User: The target is the resolvase/invertase-type recombinase catalytic domain of Escherichia coli protein uvp1.

Target: MIIGYARKSTHLQDVTHQVDELTKAGCEQIYHEQISRGGSKRAKNGAPELENCLKALREGDTLVVWALDRLGGSLSQVITLLDDLKKRGITFIAIKDRIDTSAPVIGEIYTHLMAIFSNFERNRNIERTRSGLAAARARG

Starting antibody Fv, numbered sequentially along each chain: VH: QVQLVQSGAEVKKPGASVKVSCKAFGYPITTGSIHWVRQAPGQGLEWVGWILVAFGLAKYAQKFQGRVTMTRDTSISTAYMELSRLRSDDTAVYYCARIELGTKPRAFAVWGQGTMVTVSS VL: DIQMTQSPSSVSASVGDRVTIACRASQDIDKDLNWYQQRPGKAPQLLIYAADNLQSGVPSRFSGSGSGTDFTLTINSLQPEDFATYYCQQDRYFPTTFGGGTKLEIK

Predicted complex (target, then binder):
Amino acid sequence: MIIGYARKSTHLQDVTHQVDELTKAGCEQIYHEQISRGGSKRAKNGAPELENCLKALREGDTLVVWALDRLGGSLSQVITLLDDLKKRGITFIAIKDRIDTSAPVIGEIYTHLMAIFSNFERNRNIERTRSGLAAARARG
Amino acid sequence: QVQLVQSGAEVKKPGASVKVSCKAFGYPITTGSIHWVRQAPGQGLEWVGWILVAFGLAKYAQKFQGRVTMTRDTSISTAYMELSRLRSDDTAVYYCARIELGTKPRAFAVWGQGTMVTVSS
Amino acid sequence: DIQMTQSPSSVSASVGDRVTIACRASQDIDKDLNWYQQRPGKAPQLLIYAADNLQSGVPSRFSGSGSGTDFTLTINSLQPEDFATYYCQQDRYFPTTFGGGTKLEIK
Repeated sequence: MIIGYARKSTHLQDVTHQVDELTKAGCEQIYHEQISRGGSKRAKNGAPELENCLKALREGDTLVVWALDRLGGSLSQVITLLDDLKKRGITFIAIKDRIDTSAPVIGEIYTHLMAIFSNFERNRNIERTRSGLAAARARG
Repeated sequence: QVQLVQSGAEVKKPGASVKVSCKAFGYPITTGSIHWVRQAPGQGLEWVGWILVAFGLAKYAQKFQGRVTMTRDTSISTAYMELSRLRSDDTAVYYCARIELGTKPRAFAVWGQGTMVTVSS
Repeated sequence: DIQMTQSPSSVSASVGDRVTIACRASQDIDKDLNWYQQRPGKAPQLLIYAADNLQSGVPSRFSGSGSGTDFTLTINSLQPEDFATYYCQQDRYFPTTFGGGTKLEIK
């Protein structure tokens, strides 16, 4: 079975786009996080649909996400998750990041993951700098 | 009206290869997987493997590893199963099948009509 | 691989009878069991999924039950069109496996 997982970033349209891309990729079942309208601690502190998704997965399945950052968490948490999926015989694909754990060379996967997470850190720093510059100019 | 339509019956000699096609109608073939199941005459059902059509990624039952290749041509909405080094005990009807998308679990809801492959000396 | 054992291998019954077909898995498969009907010369057709859920378009005289290792397909008020072979399938463990089949003959 091919199972998709989607998680909202900061925009509702982003979840719809992820579901569309996961459908185009051939996902036969799609799990996505729901957001409480009251800003639930559950949405902040956990990923209950990710947990449901991981429980539904069987050996021989493929898990597909739009991008690796939709899994959330740190690089070490993502590596641990991908390691667990590999031990369970589950293939993982991140479409945007071009991650595919069916590839024969694990070292290349880890190298690619490190480059992706370095880029995430760089992009967050750029966003904080741009926001700070915008605020300074408005005062200024 | 989702349907799967397979290629016609084939007769092969031992040692040859056979390539069976499965054409999808009523849905984009890239929206899911295609499974292959065979049935020897008077026998039960045996799962051969599956292909994740959008990615061309396939997994096979251990019995067929090294002899079976599953491919697809998305431009003509068709999946293929090729079985090599044929033996007389590969004589069977070969079915393609898929699960229904959405809430249904992993059950095969749609089946092709089957392709008889006969392997005889 | 998970072994799926069906019993009986064949059964002969009359129209209107209640028929019960058993399927046993070699280990716990929760409710990850499906039932198929195969009429002579035709492809299999899905009857029951997830042990006890009736597929759309299947007559209500068919029902499934069980969990764990022991499962049952029941046909209430047998009809002439129910002449077929019935297969169970587990879909919890790779590779998916089928039972050996139960041939139902209508007298």

All structures and binding effects come from computer models, not measurements. What does heavy p.Ser33Asn/p.Ala54Ser with light p.Arg92Asp do?

Expert: It is predicted to weaken binding. In the starting parent, heavy Ser33 hydrogen-bonds to target Glu28, heavy Ala54 rests against target Ala25, and light Arg92 sits near the similarly charged target Arg58. The variant has no reliable pose, but disturbing the heavy contacts may outweigh any relief of repulsion.

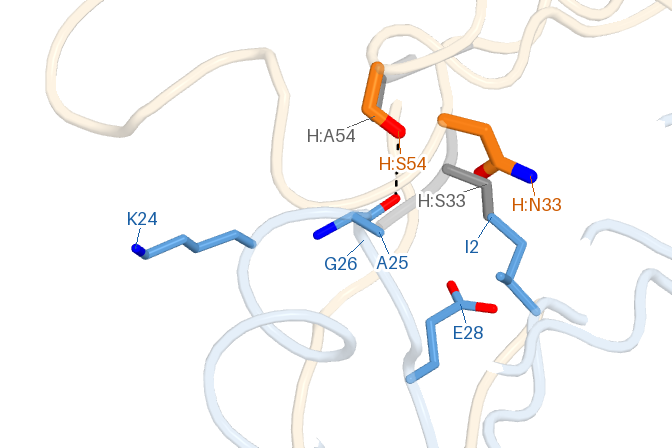
Heavy p.Ser33Asn/p.Ala54Ser with target Ala25 and Glu28, showing old side chains in gray, new in orange and target residues in blue. Each close-up shows one of several predicted models, with close polar atoms joined by dashes; the text counts only contacts that most of the models share.

User: What about heavy p.Ser33Asn/p.Trp50Ile with light p.Arg92Glu?

Expert: Predicted binding probably weakens. Isoleucine removes the broad CDR-H2 ring that lies against target Met1, and the new placement is uncertain. Both steps share heavy Asn33 and an acidic light residue 92, but neither isolates a cause.

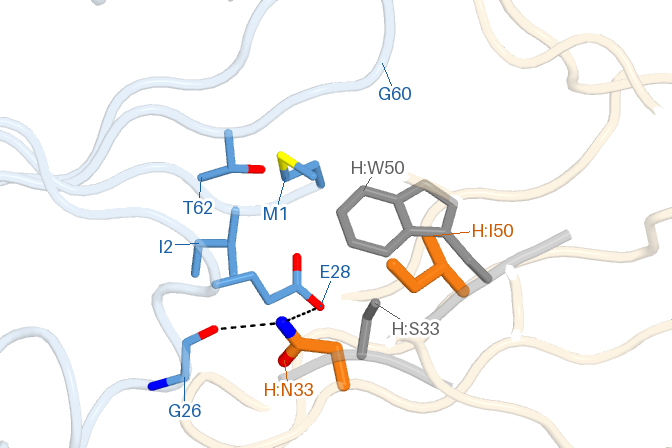
Heavy p.Ser33Asn/p.Trp50Ile with target Met1, Ile2 and Glu28.

User: And heavy p.Lys104Ile/p.Pro105Leu with light p.Asp32Phe?

Expert: This step is predicted to weaken binding. The parent's two CDR-H3 residues only graze target Met1, whereas light Asp32 forms a salt bridge with target Arg58. Phenylalanine cannot pair with that charge, a plausible cost, though no dependable pose confirms it.

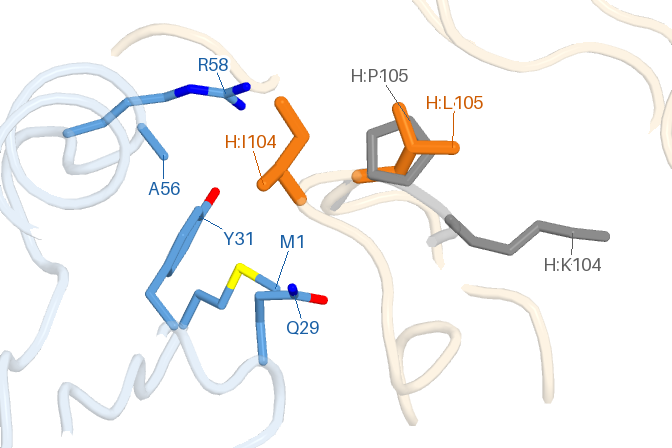
Heavy p.Lys104Ile/p.Pro105Leu with target Met1 and Gln29, the parent overlaid on the new pose.

User: How does heavy p.Thr30Asn/p.Gly32Lys fare?

Expert: Binding is expected to weaken. Both original CDR-H1 residues form backbone-to-backbone hydrogen bonds with target Gly26. Such a close approach may leave no room for lysine, although the variant's geometry is unresolved.

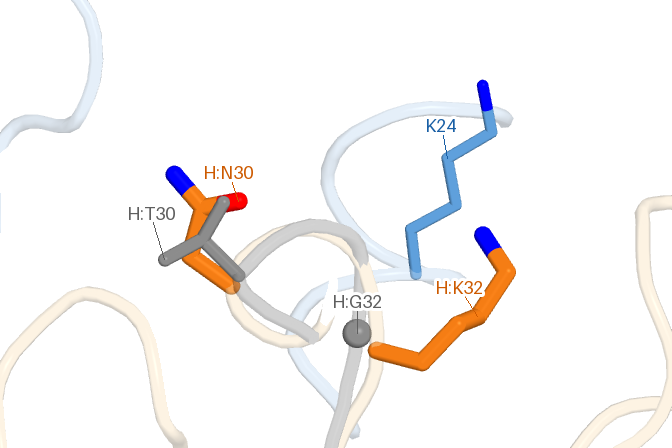
Heavy p.Thr30Asn/p.Gly32Lys with target Lys24, the parent overlaid on the new pose.

User: What follows from heavy p.Arg106Met with light p.Arg92Glu?

Expert: The pair is predicted to weaken binding. Heavy Arg106 contacts target Met1 and Arg58, hydrogen-bonds to the target Ala56 backbone and forms a salt bridge with target Asp61. The variant cannot be placed reliably, but methionine's side chain could reproduce neither polar interaction.

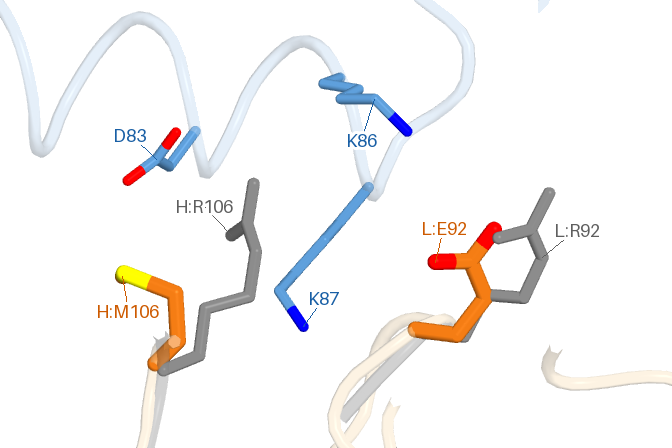
Heavy p.Arg106Met and light p.Arg92Glu with target Asp83, Lys86 and Lys87, the parent overlaid on the new pose.

User: What about heavy p.Leu57Tyr/p.Gly102Asn?

Expert: It is predicted to strengthen binding and becomes the parent. Heavy Leu57 lies against target Thr91 and Ser102; tyrosine instead contacts and hydrogen-bonds to target Asp100. Heavy residue 102 keeps its backbone bond with target Glu28. The added hydroxyl may help, but the two changes are not separated.

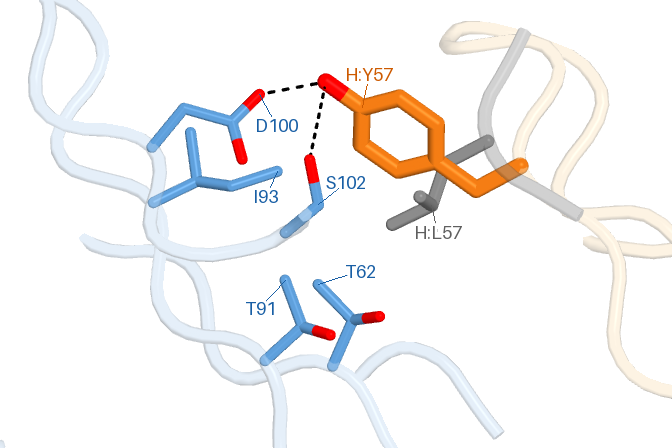
Heavy p.Leu57Tyr with target Thr91, Asp100 and Ser102.

User: And heavy p.Lys104Asp with light p.Arg92Thr?

Expert: Predicted binding weakens sharply. In the parent, heavy Lys104 and light Arg92 make backbone hydrogen bonds to target Gln29 and Arg58, respectively. No trustworthy pose emerges, and those backbone contacts alone do not explain so large a loss.

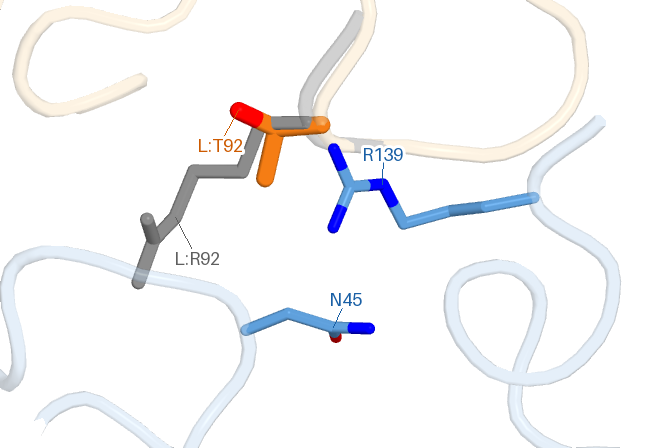
Light p.Arg92Thr with target Asn45 and Arg139, the parent overlaid on the new pose.

User: How does heavy p.Thr31Glu/p.Leu52Tyr/p.Asn102Gly fare?

Expert: It is predicted to strengthen binding greatly, and all three changes carry forward. Heavy Leu52 in CDR-H2 touches target Ile2 and Thr62. Tyrosine keeps these, reaches target Ala25, Val64 and Ile93, and hydrogen-bonds to the Ala25 backbone. Its ring seems to fill a largely hydrophobic patch while its hydroxyl finds a partner.

Heavy Glu31 settles against target Thr23, which threonine only brushes, and the restored heavy Gly102 retains its bond with target Glu28. Neighbors adjust: heavy Trp50 shifts from target Met1 to Ile2, heavy Tyr57 bonds to target Thr62, and heavy Ala54 and Phe55 release target Ala25. No single change can take the credit.

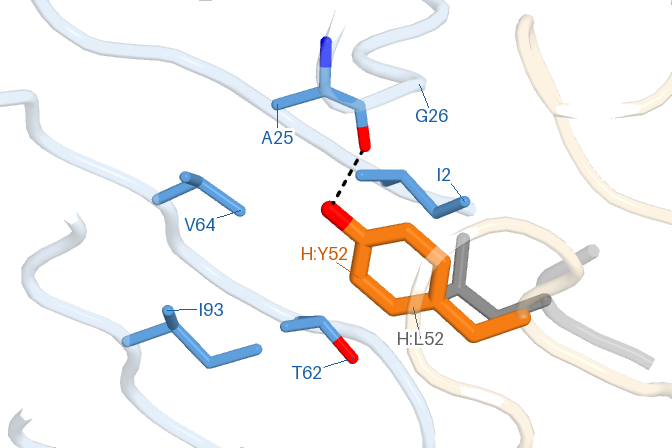
Heavy p.Leu52Tyr with target Ile2, Ala25, Thr62, Val64 and Ile93.

User: What does heavy p.Tyr57Leu/p.Lys104Gly do?

Expert: Predicted binding stays about the same, so the parent remains. Heavy Leu57 gives up tyrosine's hydrogen bond to target Thr62 and most of its packing. Heavy Gly104 gains a backbone bond to target Gln29, while heavy Trp50 and Ala54 regain target Met1 and Ala25, perhaps compensating.

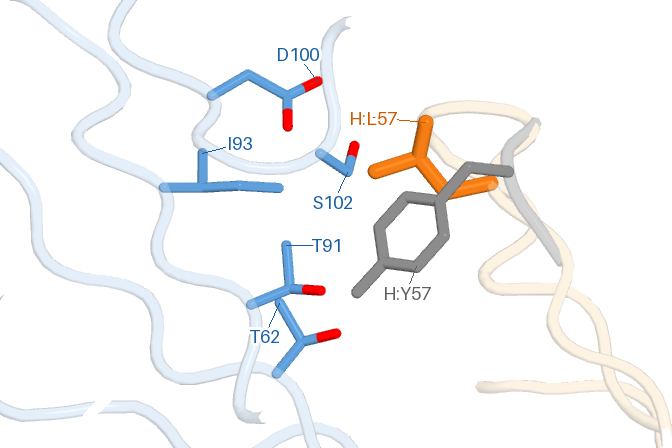
Heavy p.Tyr57Leu with target Thr62, Thr91 and Ser102.

User: And heavy p.Gly32Ser/p.Lys59Glu/p.Lys104Asn?

Expert: This step is predicted to weaken binding greatly. Heavy Lys59 lies against target Gly60 and hydrogen-bonds to target Thr91 and the Gly89 backbone. Glutamate cannot donate such bonds, and heavy Ser32 may crowd target Gly26. Heavy Lys104 makes little contact in this parent. Without a credible new pose, these explanations remain tentative.

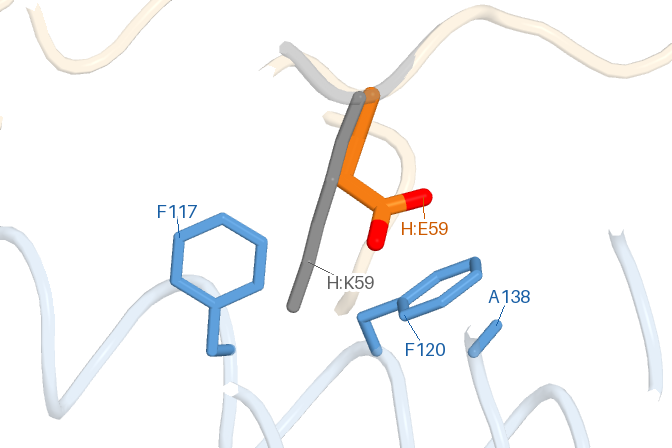
Heavy p.Lys59Glu with target Phe117, Phe120 and Ala138, the parent overlaid on the new pose.

User: What about heavy p.Tyr57Leu/p.Pro105Leu?

Expert: Binding is predicted to strengthen slightly, making this the parent. Heavy Leu57 again loses the bond to target Thr62, and heavy Leu105, like proline, only skims target Met1. Elsewhere, heavy Lys59 gains a hydrogen bond to the target Gly60 backbone, and heavy Ile99 meets target Glu28. The changed residues' own contacts do not explain the gain.

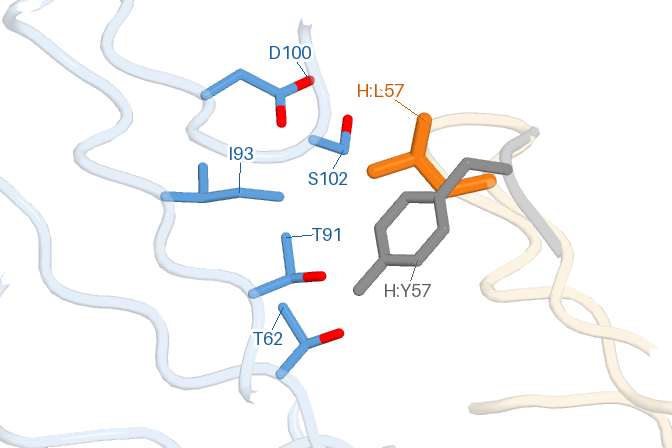
Heavy p.Tyr57Leu with target Thr62, Ile93, Asp100 and Ser102.

User: What follows from heavy p.Tyr52Trp/p.Arg106Trp?

Expert: A large weakening is predicted, with no convincing pose. Tryptophan lacks heavy Tyr52's hydroxyl and may be too bulky for its site. It also lacks the charge that pairs heavy Arg106 with target Asp61. Either loss could matter.

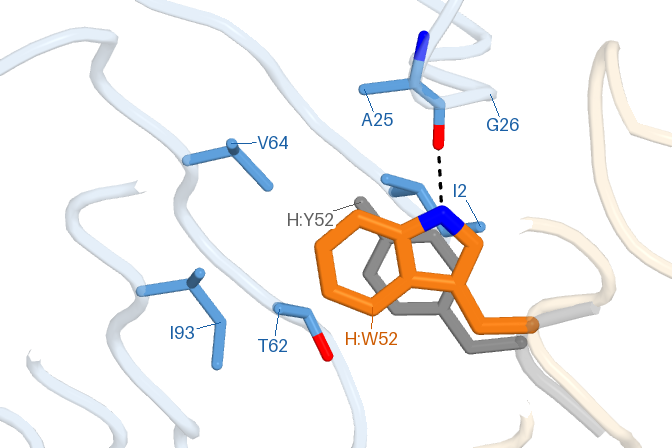
Heavy p.Tyr52Trp with target Ile2, Ala25, Val64 and Ile93.

User: And heavy p.Glu31Asp/p.Tyr52Leu/p.Lys104Gly?

Expert: These changes are predicted to weaken binding greatly. Heavy Leu52 reaches only target Ile2 and Thr62, and the shorter heavy Asp31 scarcely reaches target Thr23. Heavy Gly104 preserves the backbone bond to target Gln29. Heavy Phe55 picks up target Ile2, Ala25 and Val64, apparently too little compensation, while heavy Lys59 loses its hydrogen bonds. This supports the value of heavy Glu31 and Tyr52 together.

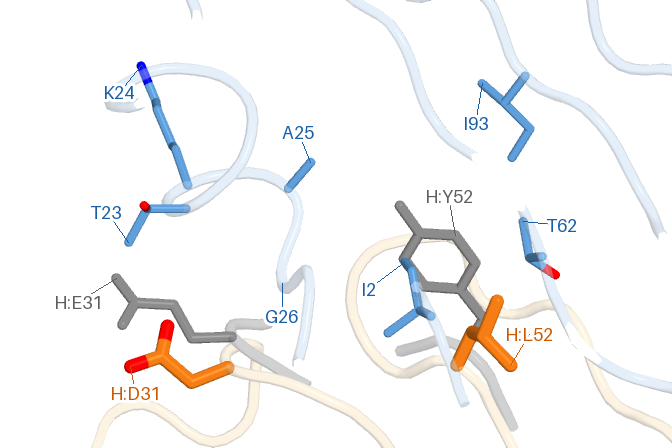
Heavy p.Glu31Asp/p.Tyr52Leu with target Ile2, Thr23, Ala25 and Thr62.

User: How does heavy p.Thr30Tyr with light p.Asp32Glu/p.Phe94Arg fare?

Expert: Modelled binding weakens. Heavy residue 30 stays peripheral, light Glu32 keeps the salt bridge with target Arg58, and light Arg94 gains one with target Glu59. However, phenylalanine's contact with target Gly60 disappears, light Asp91 loses its salt bridge and backbone bond to target Arg58, and heavy Glu31 leaves target Thr23. These losses may outweigh the new charge pair.

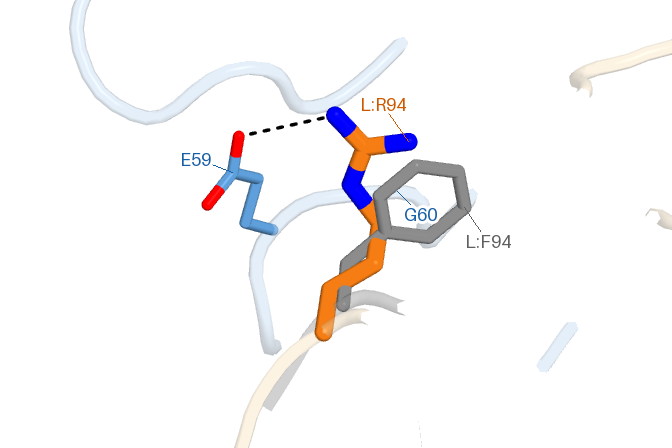
Light p.Phe94Arg with target Glu59 and Gly60.

User: What about heavy p.Glu31Ile with light p.Phe94Lys?

Expert: It is predicted to weaken binding. Heavy Ile31 only brushes target Thr23, and light Lys94 contacts target Glu59 but not Gly60. Light Asp91 again loses target Arg58, and heavy Tyr52 loses target Ile93. A flat ring may suit the target's Glu59–Gly60 loop better than a flexible cation, though light position 94 never changes alone.

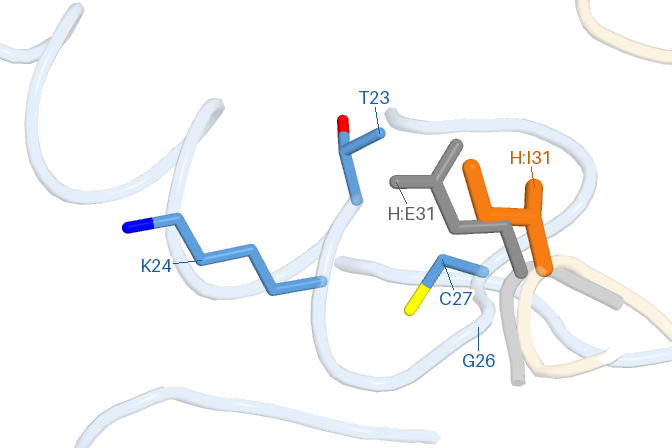
Heavy p.Glu31Ile with target Thr23, Gly26 and Cys27.

User: Which design comes out best overall?

Expert: The one carrying heavy p.Thr31Glu/p.Leu52Tyr/p.Pro105Leu, predicted to bind far more strongly than the start.

Its sequence: VH: QVQLVQSGAEVKKPGASVKVSCKAFGYPITEGSIHWVRQAPGQGLEWVGWIYVAFGLAKYAQKFQGRVTMTRDTSISTAYMELSRLRSDDTAVYYCARIELGTKLRAFAVWGQGTMVTVSS VL: DIQMTQSPSSVSASVGDRVTIACRASQDIDKDLNWYQQRPGKAPQLLIYAADNLQSGVPSRFSGSGSGTDFTLTINSLQPEDFATYYCQQDRYFPTTFGGGTKLEIK

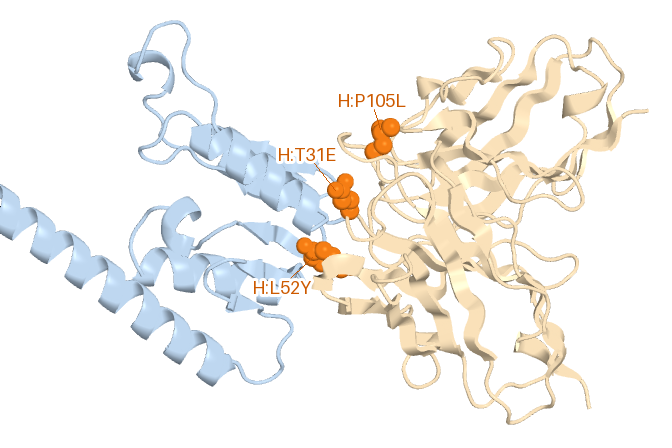
The final complex, with the target pale blue, the binder pale orange and side chains differing from the start as orange spheres.

User: What does this target want from a binder?

Expert: The predictions favor tyrosine at heavy 52, covering the target patch around Ile2, Val64 and Ile93, together with glutamate at heavy 31 against target Thr23. They favor retaining small heavy Gly32 and Ser33 beside target Gly26 and Glu28, aromatic heavy Trp50 and light Phe94 for packing, and the hydrogen-bond donor heavy Lys59. Charges pair heavy Arg106 with target Asp61, and light Asp32 and Asp91 with target Arg58. Heavy 57 accepts leucine or tyrosine.

They argue against leucine or tryptophan at heavy 52, removing those charge partners, or placing a cation at light 94. Each preference is inferred from combined changes.